# Antibody variants against a Cytophagales FeoA-like protein

The target is the ferrous iron transporter FeoA-like domain-containing protein from Cytophagales.

Target sequence: MFLNKLTYTLRLFKINLNKVQGQTKSVADMVDGETAVISGFTDDQISVKLLEMGFLPGTAVRFNFKAPFGDPVCVSVSGYDLSLRLEEAATISIFN

Starting antibody Fv, numbered sequentially along each chain: VH: QVQLVQSGAEVKKPGASVKVSCKASGYIFTDNNLNWMRQAPGQGLEWMGWINPNSGTATYADKFQGRVTFTLDTSISTAYMELSRLRSDDTAVYYCAREDNMGELQVKVITIWGQGTLVTVSS VL: DVVMTQSPLSLPVTLGQPASISCRSSQSLLLVDNTSLLHWYLQKPGQSPQLLIYLMSNRFSGVPDRFSGSGSGTDFTLKISRVEAEDVGVYYCMQGIRAPETFGQGTKLEIK

Here is the predicted structure of the unmutated complex.
């Protein structure tokens, strides 16, 4: 089960790379209470951290709210609520 | 078995407040958000917001912002919804419900509901 | 807000016959491919709502296979292949793509 989930996630990540060549929406562009599916990443260095935090391509992310000063943002991914810097959120691509 | 057991029916006068409890069992209370909904007699369902029992962070539908407060007592696996400045049109059955991650997409879905709490507001 | 519109609002059905309930959203509920963030609930008389179908077409645990869901990004259908007495109640569609989460008005299914 774990290995099959990882393979599925990686396959979606590969497929979505072909779609990223146009304009893409990021997690930073989401509105409060919106749910979308992670399509990939735009920063190779930040993506390592994001993957370890549970931001997996092919899984849902819910944008819960922004902190009072607009940074950080609170999101739900892979069963966890996490705080994320807005600049990090901007590197997470989502399906439109 | 996962269960949400709510407090009993309440009768209130306009202007008062009501606090409905929702006691969870059969799972780790802090693992899942709890949502609150209401249903006026003979009417449909209306979402009020949710609370994260791990952080205590709550989100409220704009309609209820300023009148509703979600709180917790994690020591007894219990969530509370308090609605203030009650009006007659707040008469409804109030529900708590658990939110689960569902499917390979891991989407948040409201799954298990409490039995409901009737709140009647009348002069 | 995303407006969810159900039809019909009242659905009398003969036992053993099929039933179909429509739900339309004012905005797309599409997440990815052919998956939409649309759920169906049944509220039996005197009971709290129970989940039937999640993500447009997936049956929740314990839900009989006579229930099925389908649709697009904005138009959705719940079907019951053979209505049984225990299927009586009010059916609600619900969207979760954008807060506030919203429900349809409900479809009351009754036995003729």
């Amino acid at each position: 089960m774990f290995l099959n989930k990882l393979t599925y996630t990686l396959r979606l990540f590969k497929i979505n790379l072909n779609k990223v060549q146009g304009q893409t929406k990021s997690v930073a562009d989401m509105v409060d209470g919106e749910t979308a599916v992670i399509s990939g990443f735009t920063d190779d260095q930040i993506s390592v951290k994001l993957l370890e935090m549970g931001f997996l391509p092919g899984t849902a992310v819910r944008f819960n709210f922004k902190a009072p000063f607009g940074d950080p943002v609170c999101v739900s991914v892979s069963g966890y609520d996490l705080s994320l810097r807005l600049e990090e959120a901007a590197t997470i691509s989502i399906f439109n | 078995q996962v269960q949400l057991v709510q407090s009993g029916a309440e009768v209130k006068k306009p202007g008062a407040s009501v606090k409905v409890s929702c006691k969870a069992s059969g799972y780790i209370f802090t693992d899942n958000n709890l949502n609150w909904m209401r249903q006026a007699p003979g009417q449909g369902l209306e979402w009020m917001g949710w609370i994260n029992p791990n952080s205590g962070t709550a989100t409220y539908a704009d309609k209820f912002q300023g009148r509703v407060t979600f709180t917790l007592d994690t020591s007894i696996s219990t969530a509370y919804m308090e609605l203030s400045r009650l009006r007659s049109d707040d008469t409804a059955v109030y529900y708590c419900a658990r939110e689960d991650n569902m499917g390979e997409l891991q989407v948040k879905v409201i799954t298990i509901w409490g039995q409901g709490t009737l709140v009647t507001v009348s002069s | 807000d995303v407006v969810m519109t159900q039809s019909p609002l009242s659905l009398p059905v003969t036992l053993g016959q099929p039933a179909s309930i429509s739900c339309r959203s004012s905005q797309s509920l599409l997440l990815v491919d052919n998956t939409s963030l649309l759920h169906w609930y049944l509220q039996k008389p005197g009971q709290s709502p129970q989940l039937l179908i999640y993500l447009m077409s997936n049956r929740f645990s314990g839900v009989p296979d006579r229930f099925s869901g389908s649709g697009s990004g904005t138009d959705f259908t719940l079907k019951i292949s053979r209505v049984e007495a225990e299927d009586v109640g009010v059916y609600y569609c619900m969207q979760g793509i954008r807060a506030p989460e919203t429900f349809g008005q409900g479809t009351k299914l009754e036995i003729k």

All structures and binding outcomes described here are computed predictions, not measurements.

## Light Asp33 to Pro

Mutating light Asp33 to Pro is predicted to help binding. Neither residue holds a steady target contact from this position in CDR-L1, so the contacts do not explain the gain. The variant becomes the parent sequence, on which further mutations are made and against which they are judged.

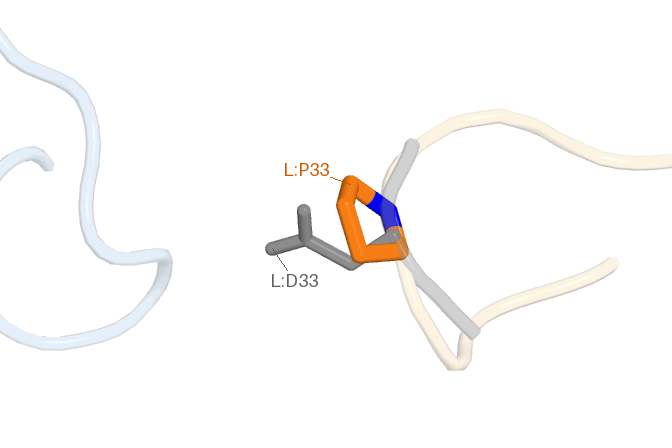
Light Asp33 to Pro, with the old side chain gray and the new one orange; target residues, blue in other close-ups, are too distant to draw. Each close-up shows one of several predicted models, with close polar atoms joined by dashes; only those that persist from model to model count as bonds in the text.

## Heavy Ser55 to Arg and heavy Glu104 to Pro

Heavy Ser55 to Arg with heavy Glu104 to Pro seems to hurt modelled binding. In CDR-H2, arginine reaches target Asp81, whereas serine has no stable partner. In CDR-H3, proline stays against target Tyr8 but loses glutamate's backbone hydrogen bond to target Lys5. Either mutation could be responsible, and neither is kept.

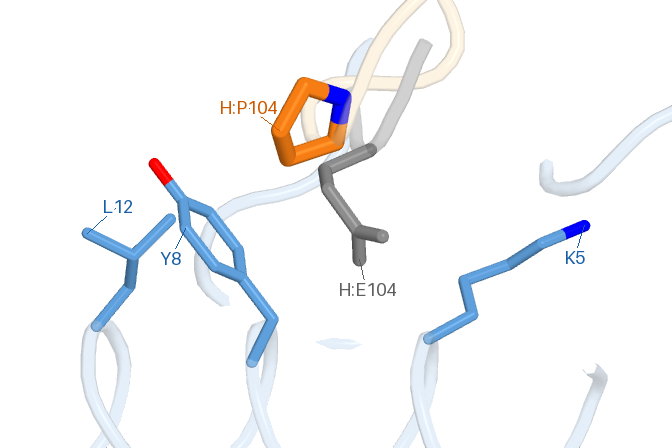
Heavy Glu104 to Pro, beside target Lys5, Tyr8 and Leu12.

## Heavy Asn33 to Asp and light Glu101 to Phe

With heavy Asn33 to Asp and light Glu101 to Phe, the antibody is expected to bind better. The CDR-H1 asparagine only grazes target Arg62, while aspartate forms a salt bridge with it, despite the like charge of nearby target Asp81. In CDR-L3, phenylalanine rests on target Gly33, where glutamate has no lasting contact.

Elsewhere, light Ala99 gains a backbone hydrogen bond with target Asp32, and heavy Leu105 loses its own with target Ala60. Light Arg98 trades its salt bridge with target Glu34 for packing, and light Val32 leaves target Phe95. The new charge pair plausibly contributes, although neither mutation is isolated. Both enter the parent sequence.

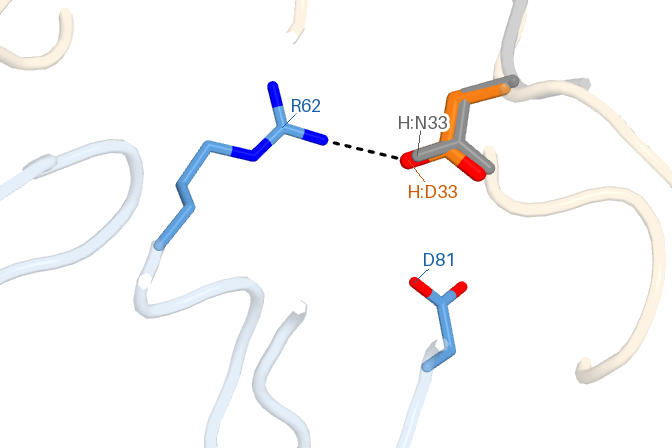
Heavy Asn33 to Asp near target Arg62 and Asp81, with the old binder laid onto the new pose.

## Heavy Glu99 to Arg and light Phe101 to Gly

Evaluated together, heavy Glu99 to Arg and light Phe101 to Gly greatly hurt predicted binding. In the parent, the CDR-H3 glutamate forms a salt bridge with target Arg62 and the phenylalanine lies against target Gly33. The variant cannot be placed reliably, so repulsion between the arginines is only an inference. Both mutations are dropped.

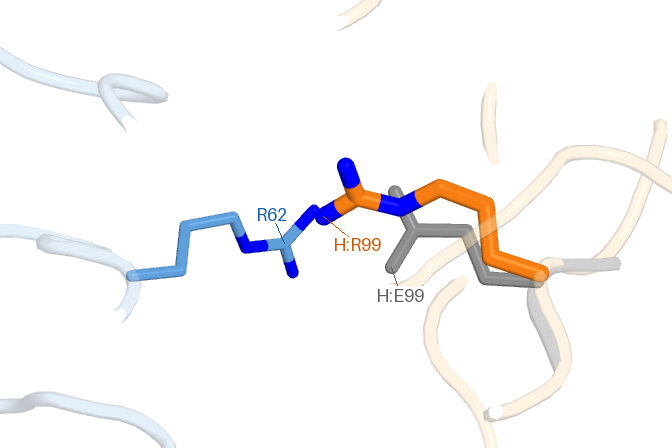
Heavy Glu99 to Arg near target Arg62, with the variant laid onto the parent's pose.

## Light Pro33 to Ala

Light Pro33 to Ala seems not to matter for computed binding. Neither side chain engages the target steadily. Since alanine serves about as well, the earlier gain may owe more to removing aspartate than to proline's rigidity. The parent sequence keeps proline.

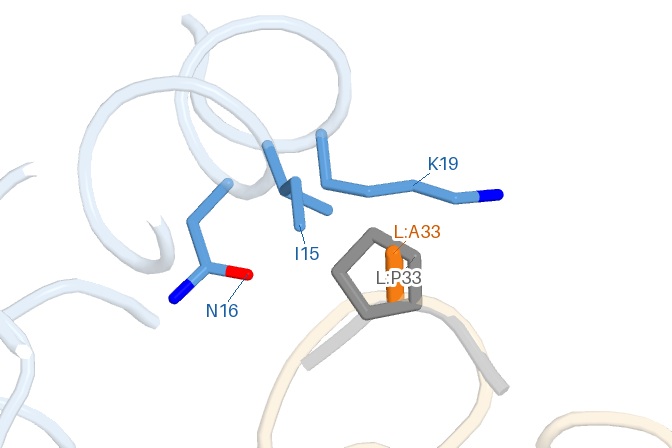
Light Pro33 to Ala near target Ile15, Asn16 and Lys19, with the old binder laid onto the new pose.

## Light Leu31 to Phe and light Ala99 to Leu

Light Leu31 to Phe and light Ala99 to Leu are predicted to make the antibody bind far worse. The parent's CDR-L1 leucine sits along target strand residues Thr35, Ala36 and Val37, and its CDR-L3 alanine shares a backbone hydrogen bond with target Asp32. Larger side chains may crowd these close approaches, but no dependable pose emerges to confirm this. Neither is retained.

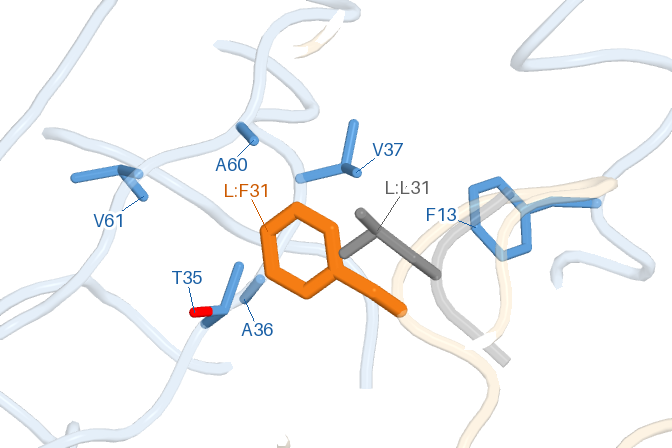
Light Leu31 to Phe, superposed on the parent's pose, with target Phe13, Thr35, Ala36, Val37, Ala60 and Val61.

## Light Val32 to Tyr

Light Val32 to Tyr neither helps nor hurts modelled binding. Valine in CDR-L1 contacts target Val37, whereas tyrosine meets target Phe95. One hydrophobic contact apparently replaces another, and valine stays.

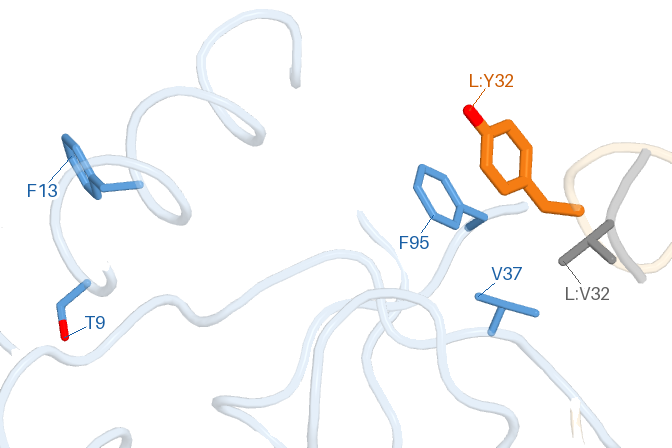
Light Val32 to Tyr, with target Thr9, Phe13, Val37 and Phe95.

## Heavy Lys108 to Glu and light Ala99 to Gly

Heavy Lys108 to Glu with light Ala99 to Gly appears to hurt predicted binding severely. The CDR-H3 lysine's packing against target Arg62 and the alanine's backbone bond to target Asp32 both disappear, neither replacement finds a steady partner, and the pose shifts. Glutamate may be repelled by target Asp81, or glycine may loosen CDR-L3. The parent sequence is unchanged.

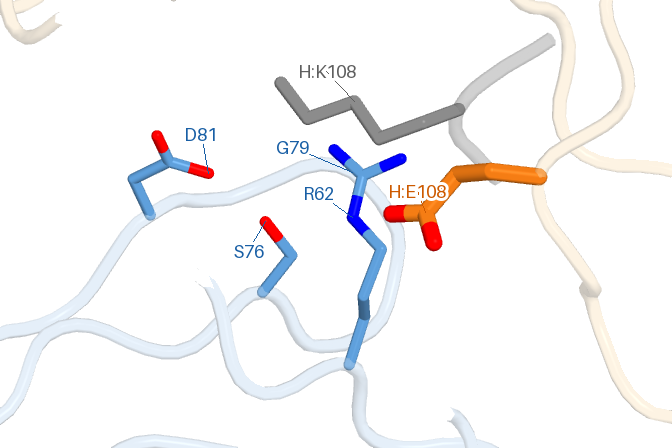
Heavy Lys108 to Glu, with target Arg62, Ser76, Gly79 and Asp81.

## Heavy Glu99 to Thr

Heavy Glu99 to Thr alone is expected to make the antibody bind far worse. Short, neutral threonine cannot reproduce the salt bridge to target Arg62, and the complex has no reliable arrangement. Together with the arginine variant, this suggests that the charge pair anchors the interface. Glutamate is retained.

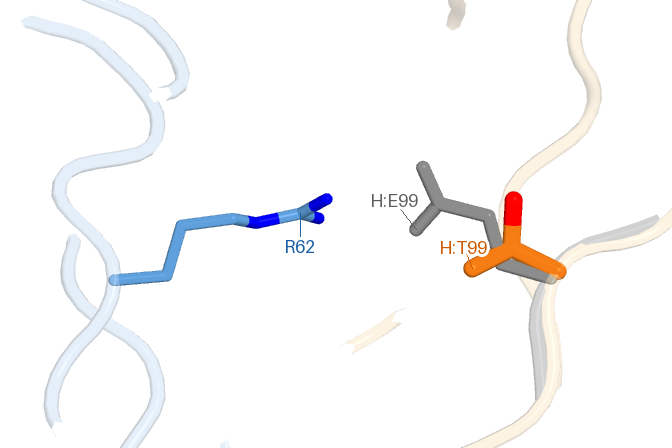
Heavy Glu99 to Thr, superposed on the parent's pose, beside target Arg62.

## Heavy Ser55 to Glu and heavy Lys108 to Tyr

Assessed as a pair, heavy Ser55 to Glu and heavy Lys108 to Tyr sharply reduce computed binding. In the parent, serine brushes target Phe65 and lysine lies against target Arg62. The variant's placement is too uncertain to show whether added charge or aromatic bulk is at fault, and it is set aside.

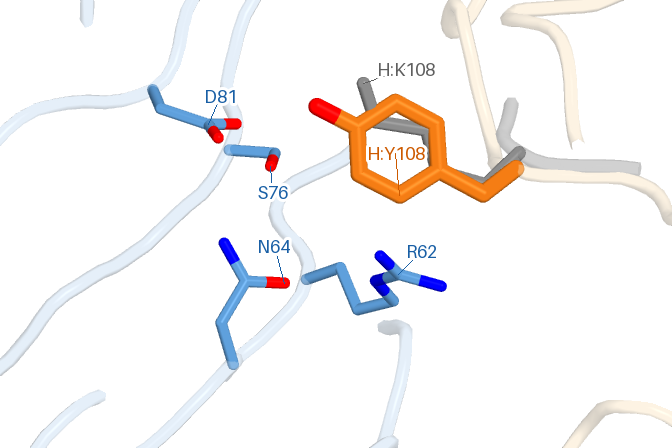
Heavy Lys108 to Tyr, superposed on the parent's pose, with target Arg62, Asn64, Ser76 and Asp81.

## Heavy Thr57 to Tyr and heavy Lys108 to Gln

Heavy Thr57 to Tyr with heavy Lys108 to Gln seems to weaken predicted binding. Heavy position 57, in CDR-H2, still meets target Phe65, and heavy position 108 still meets target Arg62, so the contacts leave the loss unexplained. Neither mutation goes forward.

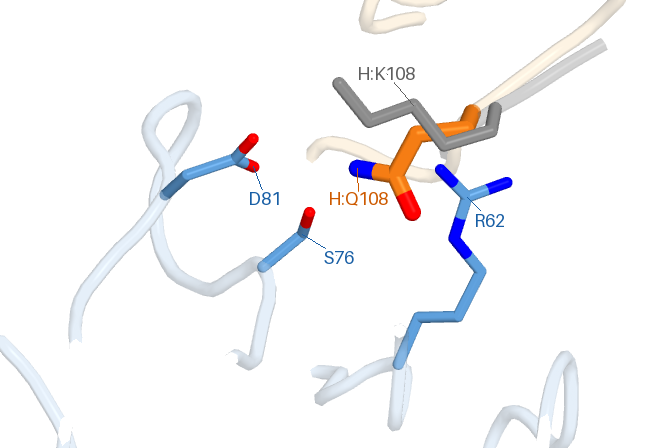
Heavy Lys108 to Gln, with target Arg62, Ser76 and Asp81.

## Heavy Lys108 to Trp

Heavy Lys108 to Trp makes the modelled antibody bind worse. It adopts a different pose, with tryptophan against target Lys14 instead of target Arg62. Lysine stays: every variant replacing it fares worse, suggesting that the site suits a slender, positive side chain, although only tryptophan is tested alone.

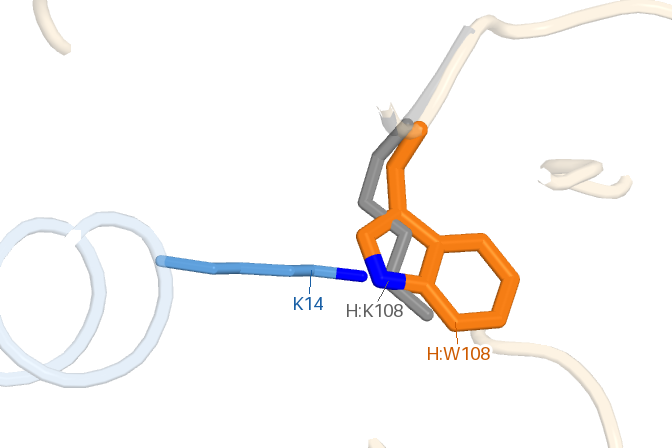
Heavy Lys108 to Trp near target Lys14, with the old binder laid onto the new pose.

## Light Gly96 to Gln

Light Gly96 to Gln neither improves nor impairs computed binding. Both residues skim target Gly33 and Thr35 from CDR-L3, and glutamine also grazes target Arg62. The charge of heavy Lys108 now lies near that arginine. There appears to be room for a side chain but little for it to grip, and glycine remains.

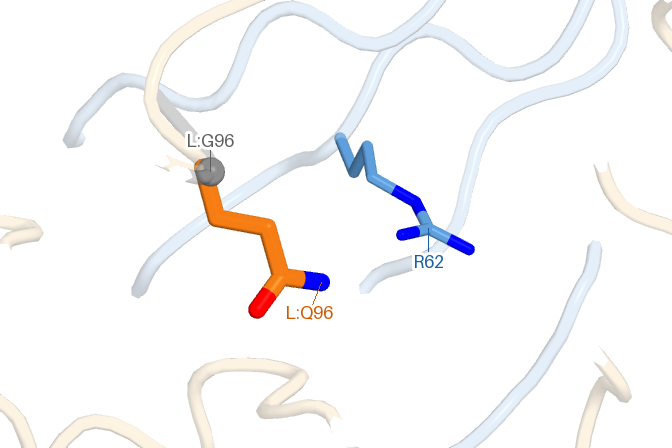
Light Gly96 to Gln, beside target Arg62.

## Heavy Asn101 to Leu and light Leu30 to Gln

Heavy Asn101 to Leu with light Leu30 to Gln seems to help predicted binding. In CDR-H3, asparagine scarcely reaches target Gly79, whereas leucine settles against target loop residues Ser78 and Gly79. In CDR-L1, a leucine without a steady partner gives way to a glutamine that lightly touches target Asn96.

Contacts also grow along the target helix: heavy Glu104 gains a backbone hydrogen bond to target Lys5 and packing with target Tyr8, while heavy Leu105 meets target Phe13. Light Leu31, Ala99 and Phe101 lose their respective hold on target Ala36, Asp32 and Gly33. Placing nonpolar surface where it can be buried may explain the gain, but the credit cannot be divided. Both mutations join the parent sequence.

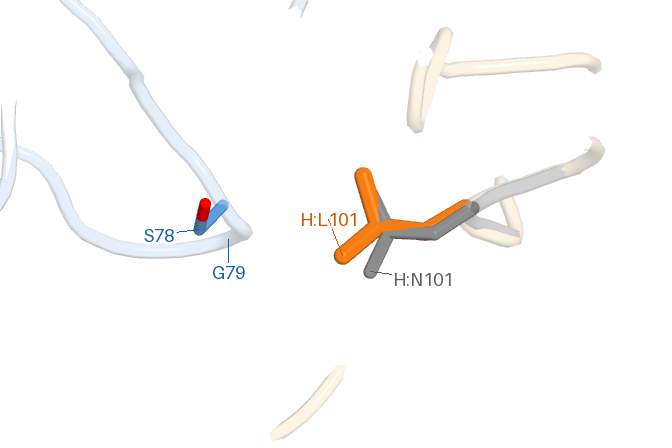
Heavy Asn101 to Leu near target Ser78 and Gly79, with the old binder laid onto the new pose.

## Heavy Glu104 to Pro and light Val32 to Ile

With heavy Glu104 to Pro and light Val32 to Ile, the antibody is expected to bind about as well as before. Proline only brushes target Gly58 and Thr59, giving up glutamate's salt bridge and backbone bond to target Lys5 and its packing with target Tyr8 and Leu12. Isoleucine keeps valine's contacts with target Val37 and Phe95, but not Phe13 and Ile15.

Heavy Leu105 and light Thr35 also leave target Phe13, and light Pro33 leaves target Ile15, while light Leu31 regains target Ala36. Contacts around the helix may therefore add little. The parent sequence stands.

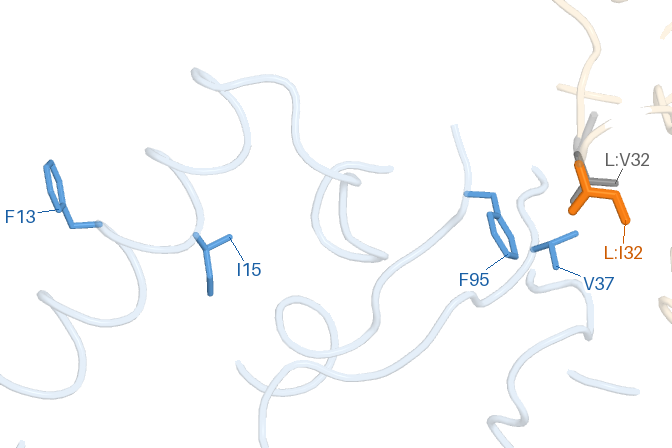
Light Val32 to Ile, with target Phe13, Ile15, Val37 and Phe95.

## Heavy Val107 to Trp and light Ala99 to His

Tested together, heavy Val107 to Trp and light Ala99 to His greatly hurt modelled binding. The parent's CDR-H3 valine just reaches target Ala60, and its alanine grazes target Asp32 and Gly33. Large rings may not fit these spaces, though no trustworthy pose is available to show a clash. Both mutations are discarded.

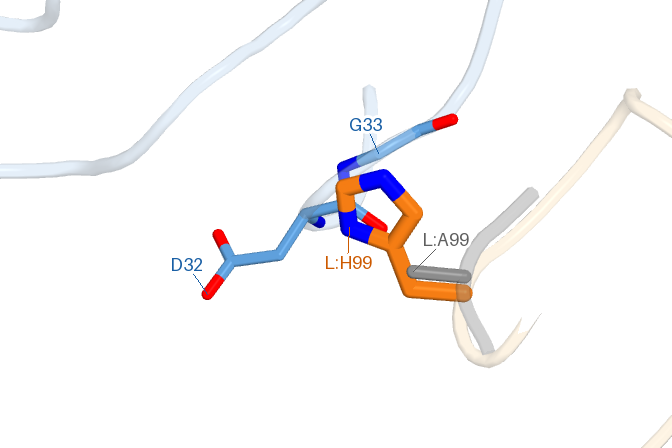
Light Ala99 to His, superposed on the parent's pose, with target Asp32 and Gly33.

## Heavy Asp33 to Thr and heavy Glu104 to Pro

Heavy Asp33 to Thr with heavy Glu104 to Pro appears to hurt computed binding. Threonine reduces the salt bridge with target Arg62 to a glancing contact. Proline again gives up the helix and just touches target Gly58, while heavy Leu105 loses target Phe13 and light Val32 loses target Phe13 and Ile15. Because this proline is tolerated alongside light Ile32, losing aspartate is the likelier cause, though it is not isolated. Neither mutation is kept.

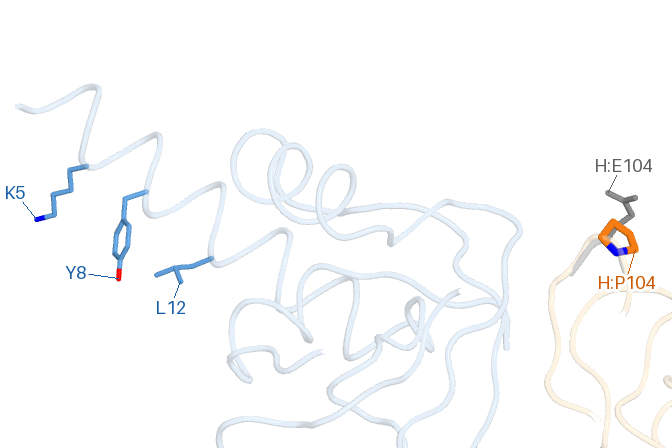
Heavy Glu104 to Pro, with target Lys5, Tyr8 and Leu12.

## The resulting design

The best design overall carries heavy Asn33 to Asp and Asn101 to Leu, with light Leu30 to Gln, Asp33 to Pro and Glu101 to Phe. It is predicted to bind far better than the start, through a confidently modelled interface.

Final sequence: VH: QVQLVQSGAEVKKPGASVKVSCKASGYIFTDNDLNWMRQAPGQGLEWMGWINPNSGTATYADKFQGRVTFTLDTSISTAYMELSRLRSDDTAVYYCAREDLMGELQVKVITIWGQGTLVTVSS VL: DVVMTQSPLSLPVTLGQPASISCRSSQSLQLVPNTSLLHWYLQKPGQSPQLLIYLMSNRFSGVPDRFSGSGSGTDFTLKISRVEAEDVGVYYCMQGIRAPFTFGQGTKLEIK

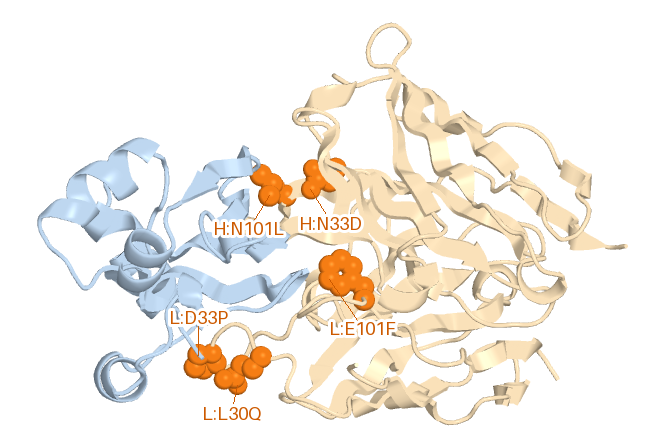
The final complex, with the target pale blue, the binder pale orange and side chains that differ from the start as orange spheres.

## What the predictions favor

Above all, the predictions favor acidic side chains facing target Arg62: heavy Glu99 most clearly, and probably heavy Asp33. Heavy Trp50 and Lys108 pack against the same arginine. The lysine, which also hydrogen bonds to target Ser76, is preferred despite its like charge.

Around this center, the favored design places heavy Leu101 against target Ser78 and Gly79, light Leu31 against target Thr35, and a hydrophobic residue at light position 32, where valine, isoleucine and tyrosine all appear acceptable. Backbone hydrogen bonds join heavy Leu105 to target Ala60 and light Ile97 to target Thr35, though neither binder position is varied. Contacts with the target helix seem more dispensable.

The predictions argue against removing the acids beside target Arg62, replacing heavy Lys108, or keeping aspartate at light position 33. On the weaker evidence of paired mutations, they also favor leaving light Ala99 unchanged and avoiding large rings at light position 31 and heavy position 107.